# Fitting a nanobody to arsenate reductase

A methionine at the very start of the chain marks this site on arsenate reductase from Carnobacteriaceae. Beside it lies a stretch that runs from a helix through a loop into a strand. Computation, rather than any assay, supplies every structure and outcome here.

Target sequence: MLVYYGHPTCTTCKRAEKWLDVNNIAYDWKNIKEETPSKELLTQLLENETVTKRRLFNTSGNLYKELGLKDKLDDLTTEEAVAYLINDGMLIRRPFVTNGKEVTVGFKEDQFSEIWG

Starting nanobody: QVQLQESGGGLVQAGGSLRLSCAASERISSNPYMGWFRQGPGKEREFAAAIRKHDGTTYYADSVKGRFTISRDNDKNTVYLQMNSLKPDDTAVYYCAAIPPSRGGLVNDPNSYGYWGQGTQVTVSS

Structure prediction before any mutation:
């Protein structure tokens, strides 16, 4: 099952959900404010460089700015970065979609077609 | 084990209405999708409708769009199928089904569904 981490007010999420719905793809929707991807998955993504810290973090978000993370991000270890993300899922770029092995963050239709299609 | 219990089937005149209910045990209340399939005499089981738990998004087979409405009551872990403007071709055994978190695939594919009810007969007479 695809696991989809999003938020009700996220416009990018609405576009991704519509793409999945039109293609009849089943997914388990989770509110990222209430539940995050596992610590283990997030750690693997950063250690394997599958996703950069800048891409994984919601850098345009209010919480990211309030915590001053722009000035800190490059200096965070993987462990420190993951600690931020699991402590508050609103720091994670939305939508975060995974089947446990593959991951997308954000929405690009060509990427969704290639990975989830 | 996991149980789905349908109710509301029966005999109805063409043009009439029926409402099916499907109650699910607590274990399947976390299921991302619930839906209805039907199997008419001499036919294969076919998709009718489904609903996503998270936001109530609905899916319909073309043959029932505009006549059937799927809905849910999250507090009662129950899914309903309102069937209006019934036709003799709607005669079938109707099955409630659920896609558990451990499964995946397409919402309209019976192979995506891991839990099934026993079925309830709907007969539409002319």
């Amino acid at each position: 099952m695809l696991v989809y981490y999003g938020h009700p007010t996220c416009t990018t999420c609405k576009r991704a959900e519509k793409w999945l719905d039109v293609n009849n793809i089943a997914y388990d929707w989770k509110n990222i404010k209430e539940e995050t991807p596992s610590k283990e998955l997030l750690t693997q993504l950063l250690e394997n460089e599958t996703v950069t810290k800048r891409r994984l973090f919601n850098t345009s978000g209010n919480l990211y700015k309030e915590l001053g993370l722009k000035d800190k991000l490059d200096d965070l270890t993987t462990e420190e970065a993951v600690a931020y993300l699991i402590n508050d899922g609103m720091l994670i770029r939305r939508p975060f979609v995974t089947n446990g092995k593959e991951v997308t963050v954000g929405f690009k239709e060509d990427q969704f077609s290639e990975i989830w299609g | 084990q996991v149980q789905l219990q349908e109710s509301g089937g029966g005999l109805v005149q063409a043009g009439g209405s029926l409402r099916l209910s499907c109650a699910a045990s607590e274990r399947i209340s976390s299921n991302p999708y619930m839906g209805w399939f039907r199997q008419g005499p001499g036919k294969e089981r076919e998709f009718a409708a489904a609903i996503r738990k998270h936001d109530g998004t609905t899916y319909y087979a073309d043959s029932v769009k505009g006549r059937f409405t799927i809905s849910r009551d999250n507090d009662k872990n129950t899914v309903y199928l309102q069937m209006n403007s019934l036709k003799p071709d709607d005669t079938a055994v109707y099955y409630c089904a659920a896609i558990p978190p451990s499964r995946g695939g397409l919402v309209n594919d019976p192979n995506s569904y891991g839990y099934w009810g026993q079925g309830t007969q709907v007969t539409v007479s002319s």

The site comprises target M1 and residues from D21 to W29. Numbering is sequential along each chain and follows no antibody scheme. Each round mutates the reference, meaning the best nanobody so far.

## Round 1: Y33F and G104H

Binder Y33, in CDR1, rests against target A26 and Y27 and hydrogen-bonds to the Y27 backbone. G104, in CDR3, grazes target M1. Judge the Y33F/G104H variant: does predicted binding drop?

Result: Yes, sharply. No reliable pose emerges. Losing the tyrosine hydroxyl may matter, but so may the added bulk at 104.

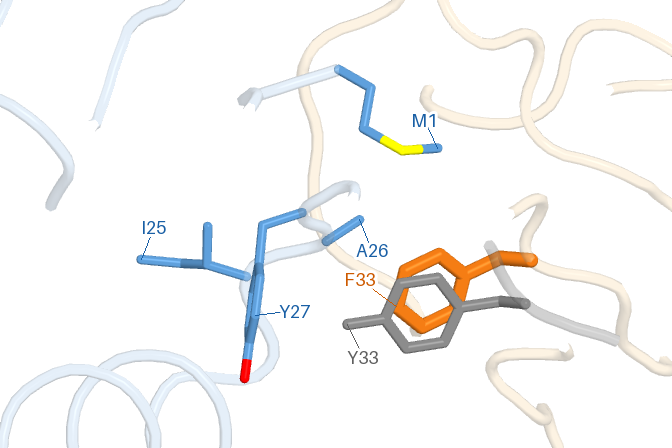
Y33F, with the old side chain gray, the new one orange, and target M1, I25, A26 and Y27 blue. Here and below, any dashes link polar atoms that lie close in one sampled model; the text follows the consensus of the predictions, so the two can differ.

## Round 2: P32S and G56D

Binder P32, in CDR1, lies against target M1 and D28, while G56, in CDR2, has no consistent contact. How would you describe the impact of P32S with G56D on predicted binding?

Result: Strongly negative, most likely. The nanobody cannot be placed with confidence. Serine may loosen CDR1, though neither mutation is tested alone.

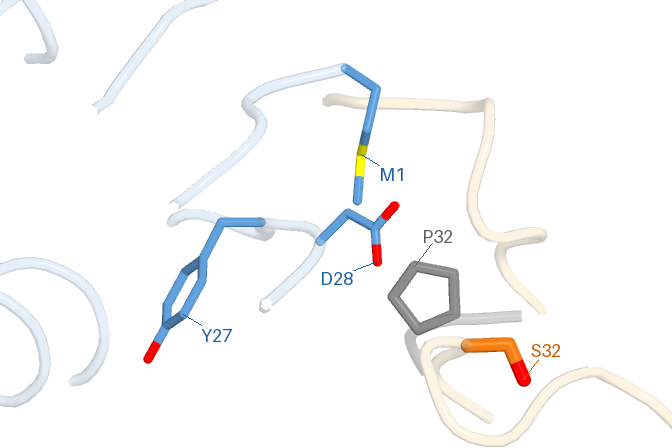
P32S beside target M1, Y27 and D28.

## Round 3: Y33H

Histidine replaces binder Y33, which contacts target A26 and Y27 and bonds to the latter's backbone. Rank Y33H against the reference: which is predicted to bind more strongly?

Result: The reference, by far. The variant has no dependable pose. Histidine can form hydrogen bonds, but probably lacks the reach of tyrosine.

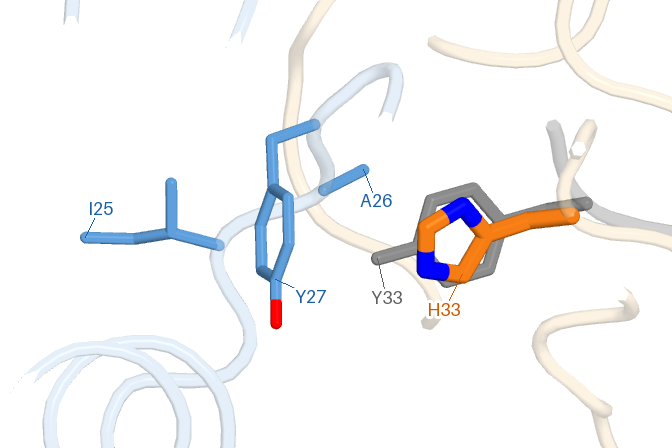
Y33H beside target I25, A26 and Y27.

## Round 4: P32Y and Y33I

Binder P32 meets target M1 and D28, and its neighbour Y33 meets A26 and Y27. Judge the P32Y/Y33I variant: does modelled binding drop?

Result: Yes, steeply. Its placement is uncertain. Isoleucine cannot supply the side-chain hydrogen bond, and tyrosine may crowd position 32, so either could be responsible.

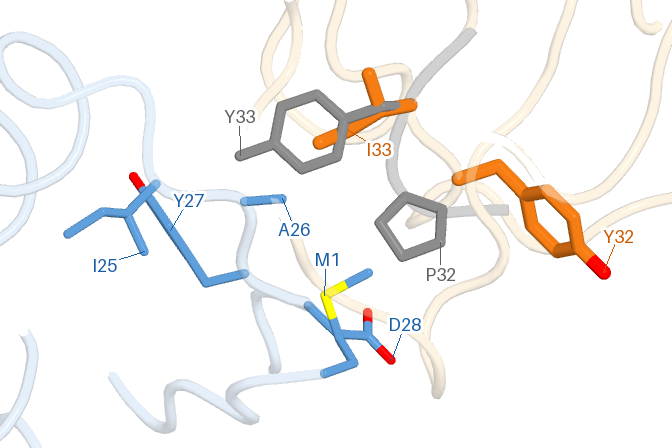
Y33I and P32Y, laid onto the reference pose, with target M1, I25, A26, Y27 and D28.

## Round 5: Y59V

Binder Y59, in CDR2, hydrogen-bonds to D21 on the target's helix. How would you describe the impact of Y59V on predicted binding?

Result: Very negative, most likely. No convincing complex forms. Valine is short and has no donor for the aspartate, which plausibly explains the loss.

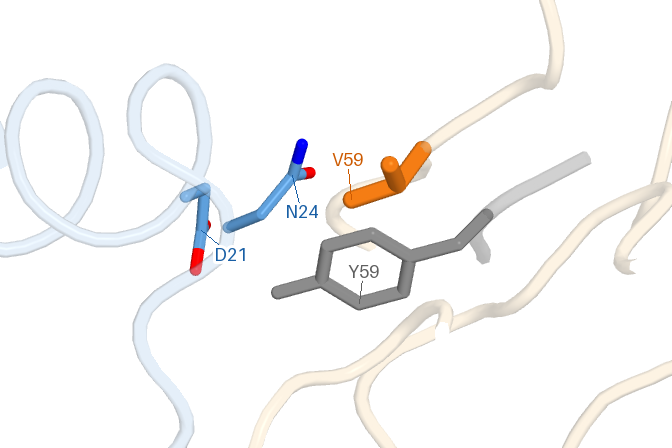
Y59V near target D21 and N24.

## Round 6: Y33F and P100Y

Binder Y33 bonds to the backbone of target Y27, while P100, in CDR3, brushes target M1. Rank Y33F/P100Y against the reference: which is expected to bind more strongly?

Result: The reference, by a wide margin. The variant's pose is unresolved. The missing hydroxyl is again a suspect, but Y33F never appears alone.

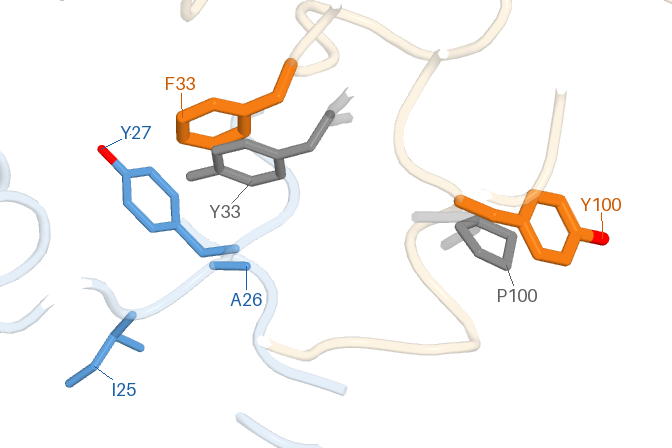
Y33F and P100Y with target I25, A26 and Y27.

## Round 7: R103Y

Binder R103, in CDR3, shares a backbone-to-backbone hydrogen bond with target M1. Judge the R103Y variant: does predicted binding drop?

Result: No, it climbs, and R103Y joins the reference. Y103 keeps the same bond, which needs no particular side chain. The contacts do not explain the gain.

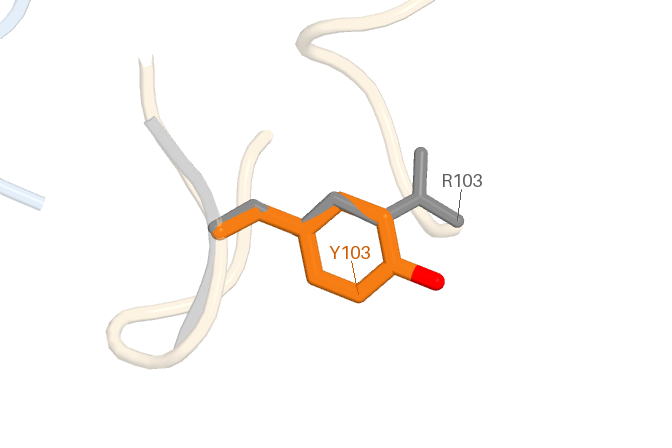
R103Y, with no target residue close enough to be drawn.

## Round 8: Y59N

Asparagine replaces binder Y59, the CDR2 tyrosine that hydrogen-bonds to target D21. How would you describe the impact of Y59N on computed binding?

Result: Strongly negative, most likely. No trustworthy pose remains. Polar asparagine fares poorly, as valine did, suggesting that this position needs the long ring to carry a donor out to D21.

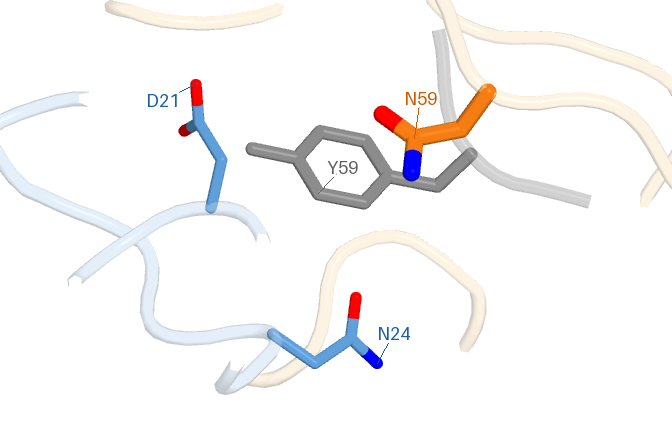
Y59N near target D21 and N24.

## Round 9: K53R

In the current reference, binder K53 in CDR2 forms a salt bridge with target D28. Rank K53R against that design: which is predicted to bind more strongly?

Result: The variant appears stronger and becomes the reference. R53 only skims D28, and binder Y33 loses its packing against target Y27. These losses leave the gain unexplained, but suggest that the salt bridge is dispensable.

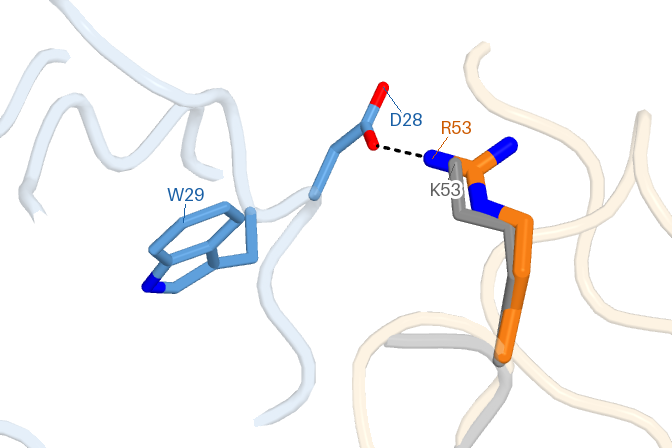
K53R beside target D28 and W29.

## Round 10: V107I

Binder V107, in CDR3, sits against target N24 and A26, and its backbone bonds to that of N24. Judge the V107I variant: does modelled binding drop?

Result: Yes, it drops. I107 keeps those contacts and also reaches target I25. The extra carbon may strain an already close fit, so added contact need not help.

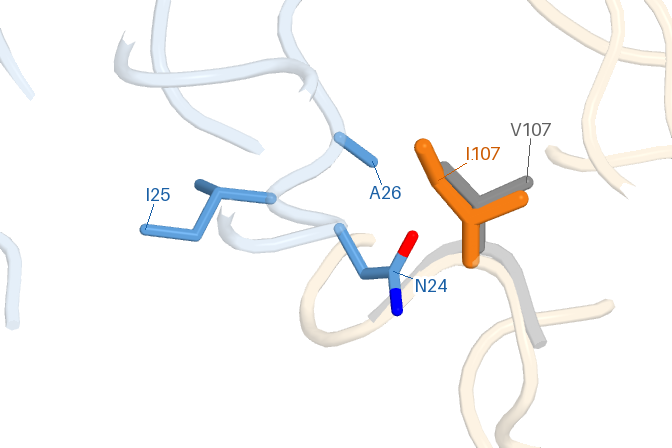
V107I against target N24, I25 and A26.

## Round 11: P32H and G105T

Binder P32 touches target M1 and D28, while G105, in CDR3, pairs its backbone with that of target A26. How would you describe the impact of P32H with G105T on predicted binding?

Result: Severely negative, most likely. The binding geometry becomes uncertain. Threonine may obstruct the close approach that glycine allows, though losing the proline could also contribute.

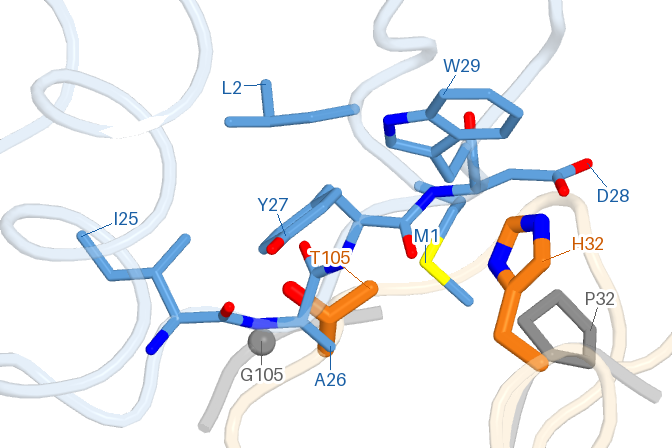
P32H and G105T, laid onto the reference pose, with target M1, L2 and I25 through W29.

## Round 12: G104L

Binder G104 lies between CDR3 residues that bond to the target's backbone, and lightly touches target M1. Rank G104L against the reference: which is expected to bind more strongly?

Result: The reference, by a long way. The variant has no reliable placement. Together with round 1, this suggests that the loop needs glycine's small size or flexibility.

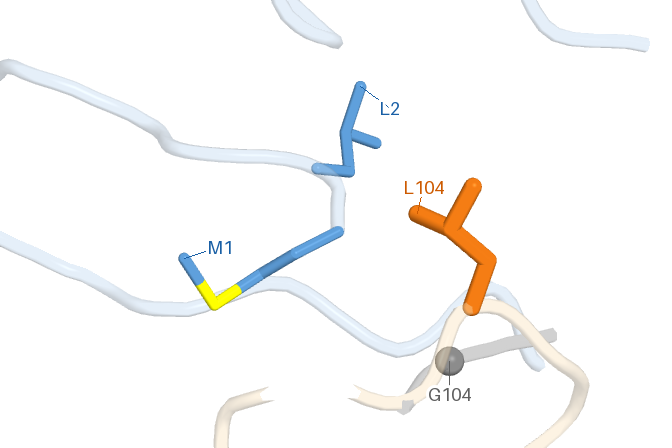
G104L near target M1 and L2.

## Round 13: R53S and I99L

Binder R53 makes only glancing contact with target D28, while I99, in CDR3, presses against target M1. Judge the R53S/I99L variant: does predicted binding drop?

Result: No, it climbs, and both mutations are carried forward. S53 has no persistent contact, L99 still meets M1, and binder R52 stops packing against target Y27. Leucine may suit the methionine better, or serine may remove unneeded bulk, but their effects cannot be separated.

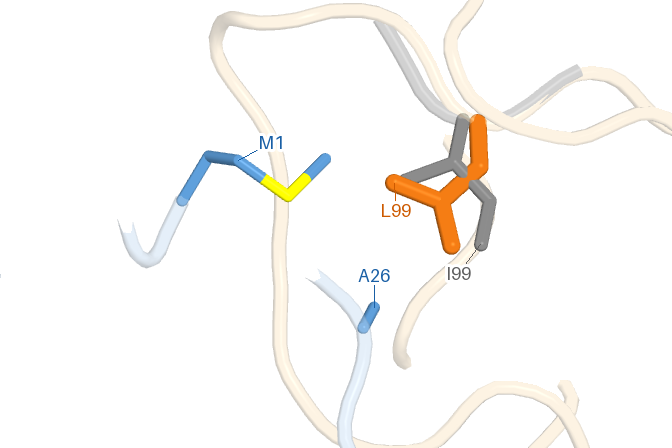
I99L beside target M1 and A26.

## Round 14: T57N

Binder T57, in CDR2, just reaches target D21. How would you describe the impact of T57N on computed binding?

Result: Negligible, most likely, and the reference keeps T57. N57 touches D21 just as lightly, so this position probably lies at the margin of the interface.

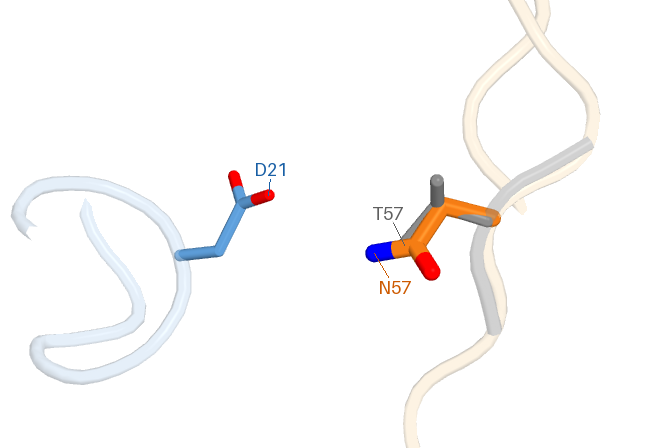
T57N near target D21.

## Round 15: L99Y

Binder L99 offers target M1 a nonpolar surface on CDR3. Rank L99Y against the reference: which is predicted to bind more strongly?

Result: The reference, by far. Y99 keeps the M1 contact and extends to target A26. Since isoleucine and leucine are both accommodated, tyrosine is probably too large or too polar for the space.

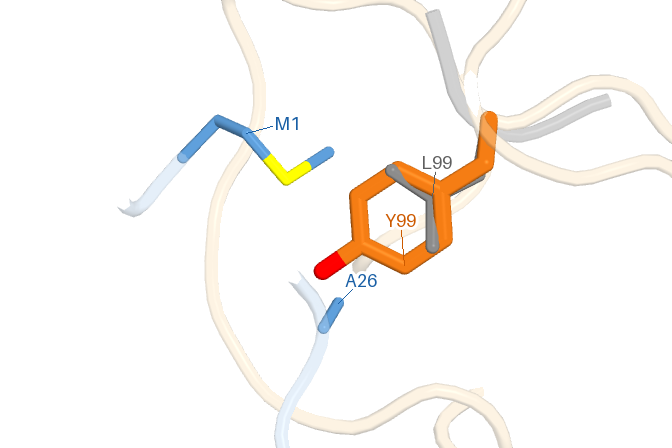
L99Y beside target M1 and A26.

## Round 16: N108Q

Binder N108, in CDR3, leans on target N24. Judge the N108Q variant: does modelled binding drop?

Result: Yes, sharply. Q108 still meets N24, but binder Y33 loses its hydrogen bond to the backbone of target Y27. The longer amide may nudge the nanobody out of alignment.

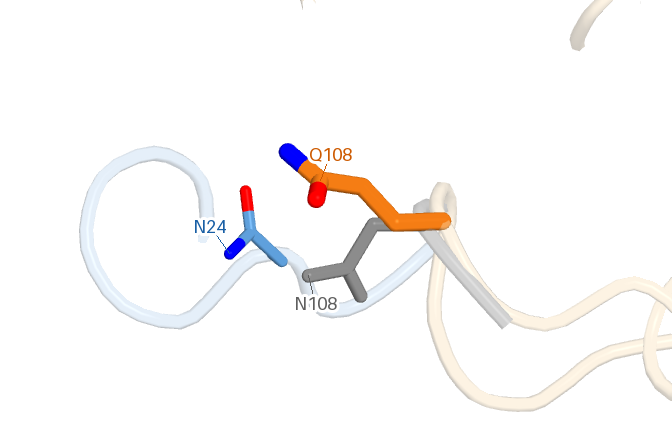
N108Q beside target N24.

## Round 17: P100I

Binder P100, in CDR3, has only faint contact with target M1. How would you describe the impact of P100I on predicted binding?

Result: Strongly negative, most likely. I100 makes no lasting contact, and binder Y103 loses its backbone bond to M1. Proline's rigid ring probably holds the loop in shape for that bond.

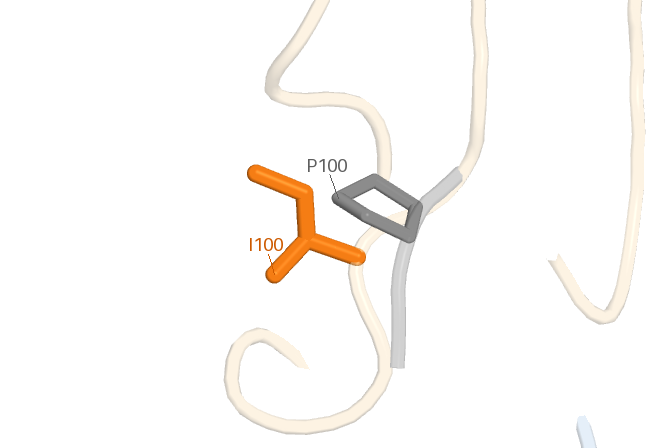
P100I, with no target residue near enough to be drawn.

## Which design comes out best?

The round 13 design, which differs from the start by K53S, I99L and R103Y, is the best overall. It is predicted to bind far better than the starting nanobody, and its interface is modelled with confidence.

Final nanobody: QVQLQESGGGLVQAGGSLRLSCAASERISSNPYMGWFRQGPGKEREFAAAIRSHDGTTYYADSVKGRFTISRDNDKNTVYLQMNSLKPDDTAVYYCAALPPSYGGLVNDPNSYGYWGQGTQVTVSS

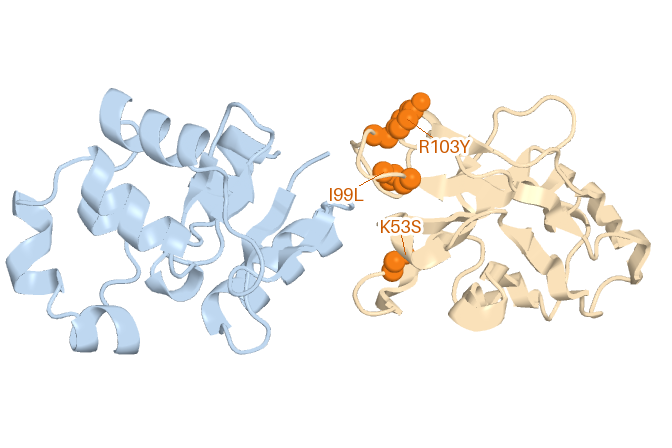
The whole final complex, with the target pale blue, the binder pale orange, and side chains that differ from the start as orange spheres.

## What does this target want from a binder?

The predictions favor a CDR3 that pairs with the target's exposed backbone: binder Y103 with target M1, G105 with A26, and V107 with N24. Proline at 100 and glycine at 104 appear to support that pairing while scarcely touching the target. Tyrosine is preferred to arginine at 103, for reasons the contacts do not show.

They also favor tyrosines at binder positions 33 and 59, long enough to hydrogen-bond to the target's Y27 backbone and D21 respectively. Target M1 is met by a medium-sized aliphatic residue at 99 and by P32, which is only ever mutated alongside another position. Binder R52 forms a salt bridge with target D21 and a hydrogen bond with Y27, while H54 rests on target W29 and L106 on target I25, though none of these binder positions is varied.

Position 53 appears to need no charge, and 57 accepts threonine or asparagine. The predictions argue against shortening the tyrosines at 33 and 59, replacing P100, or adding bulk at 99, 104, 107 or 108, even where the larger side chain touches more of the target.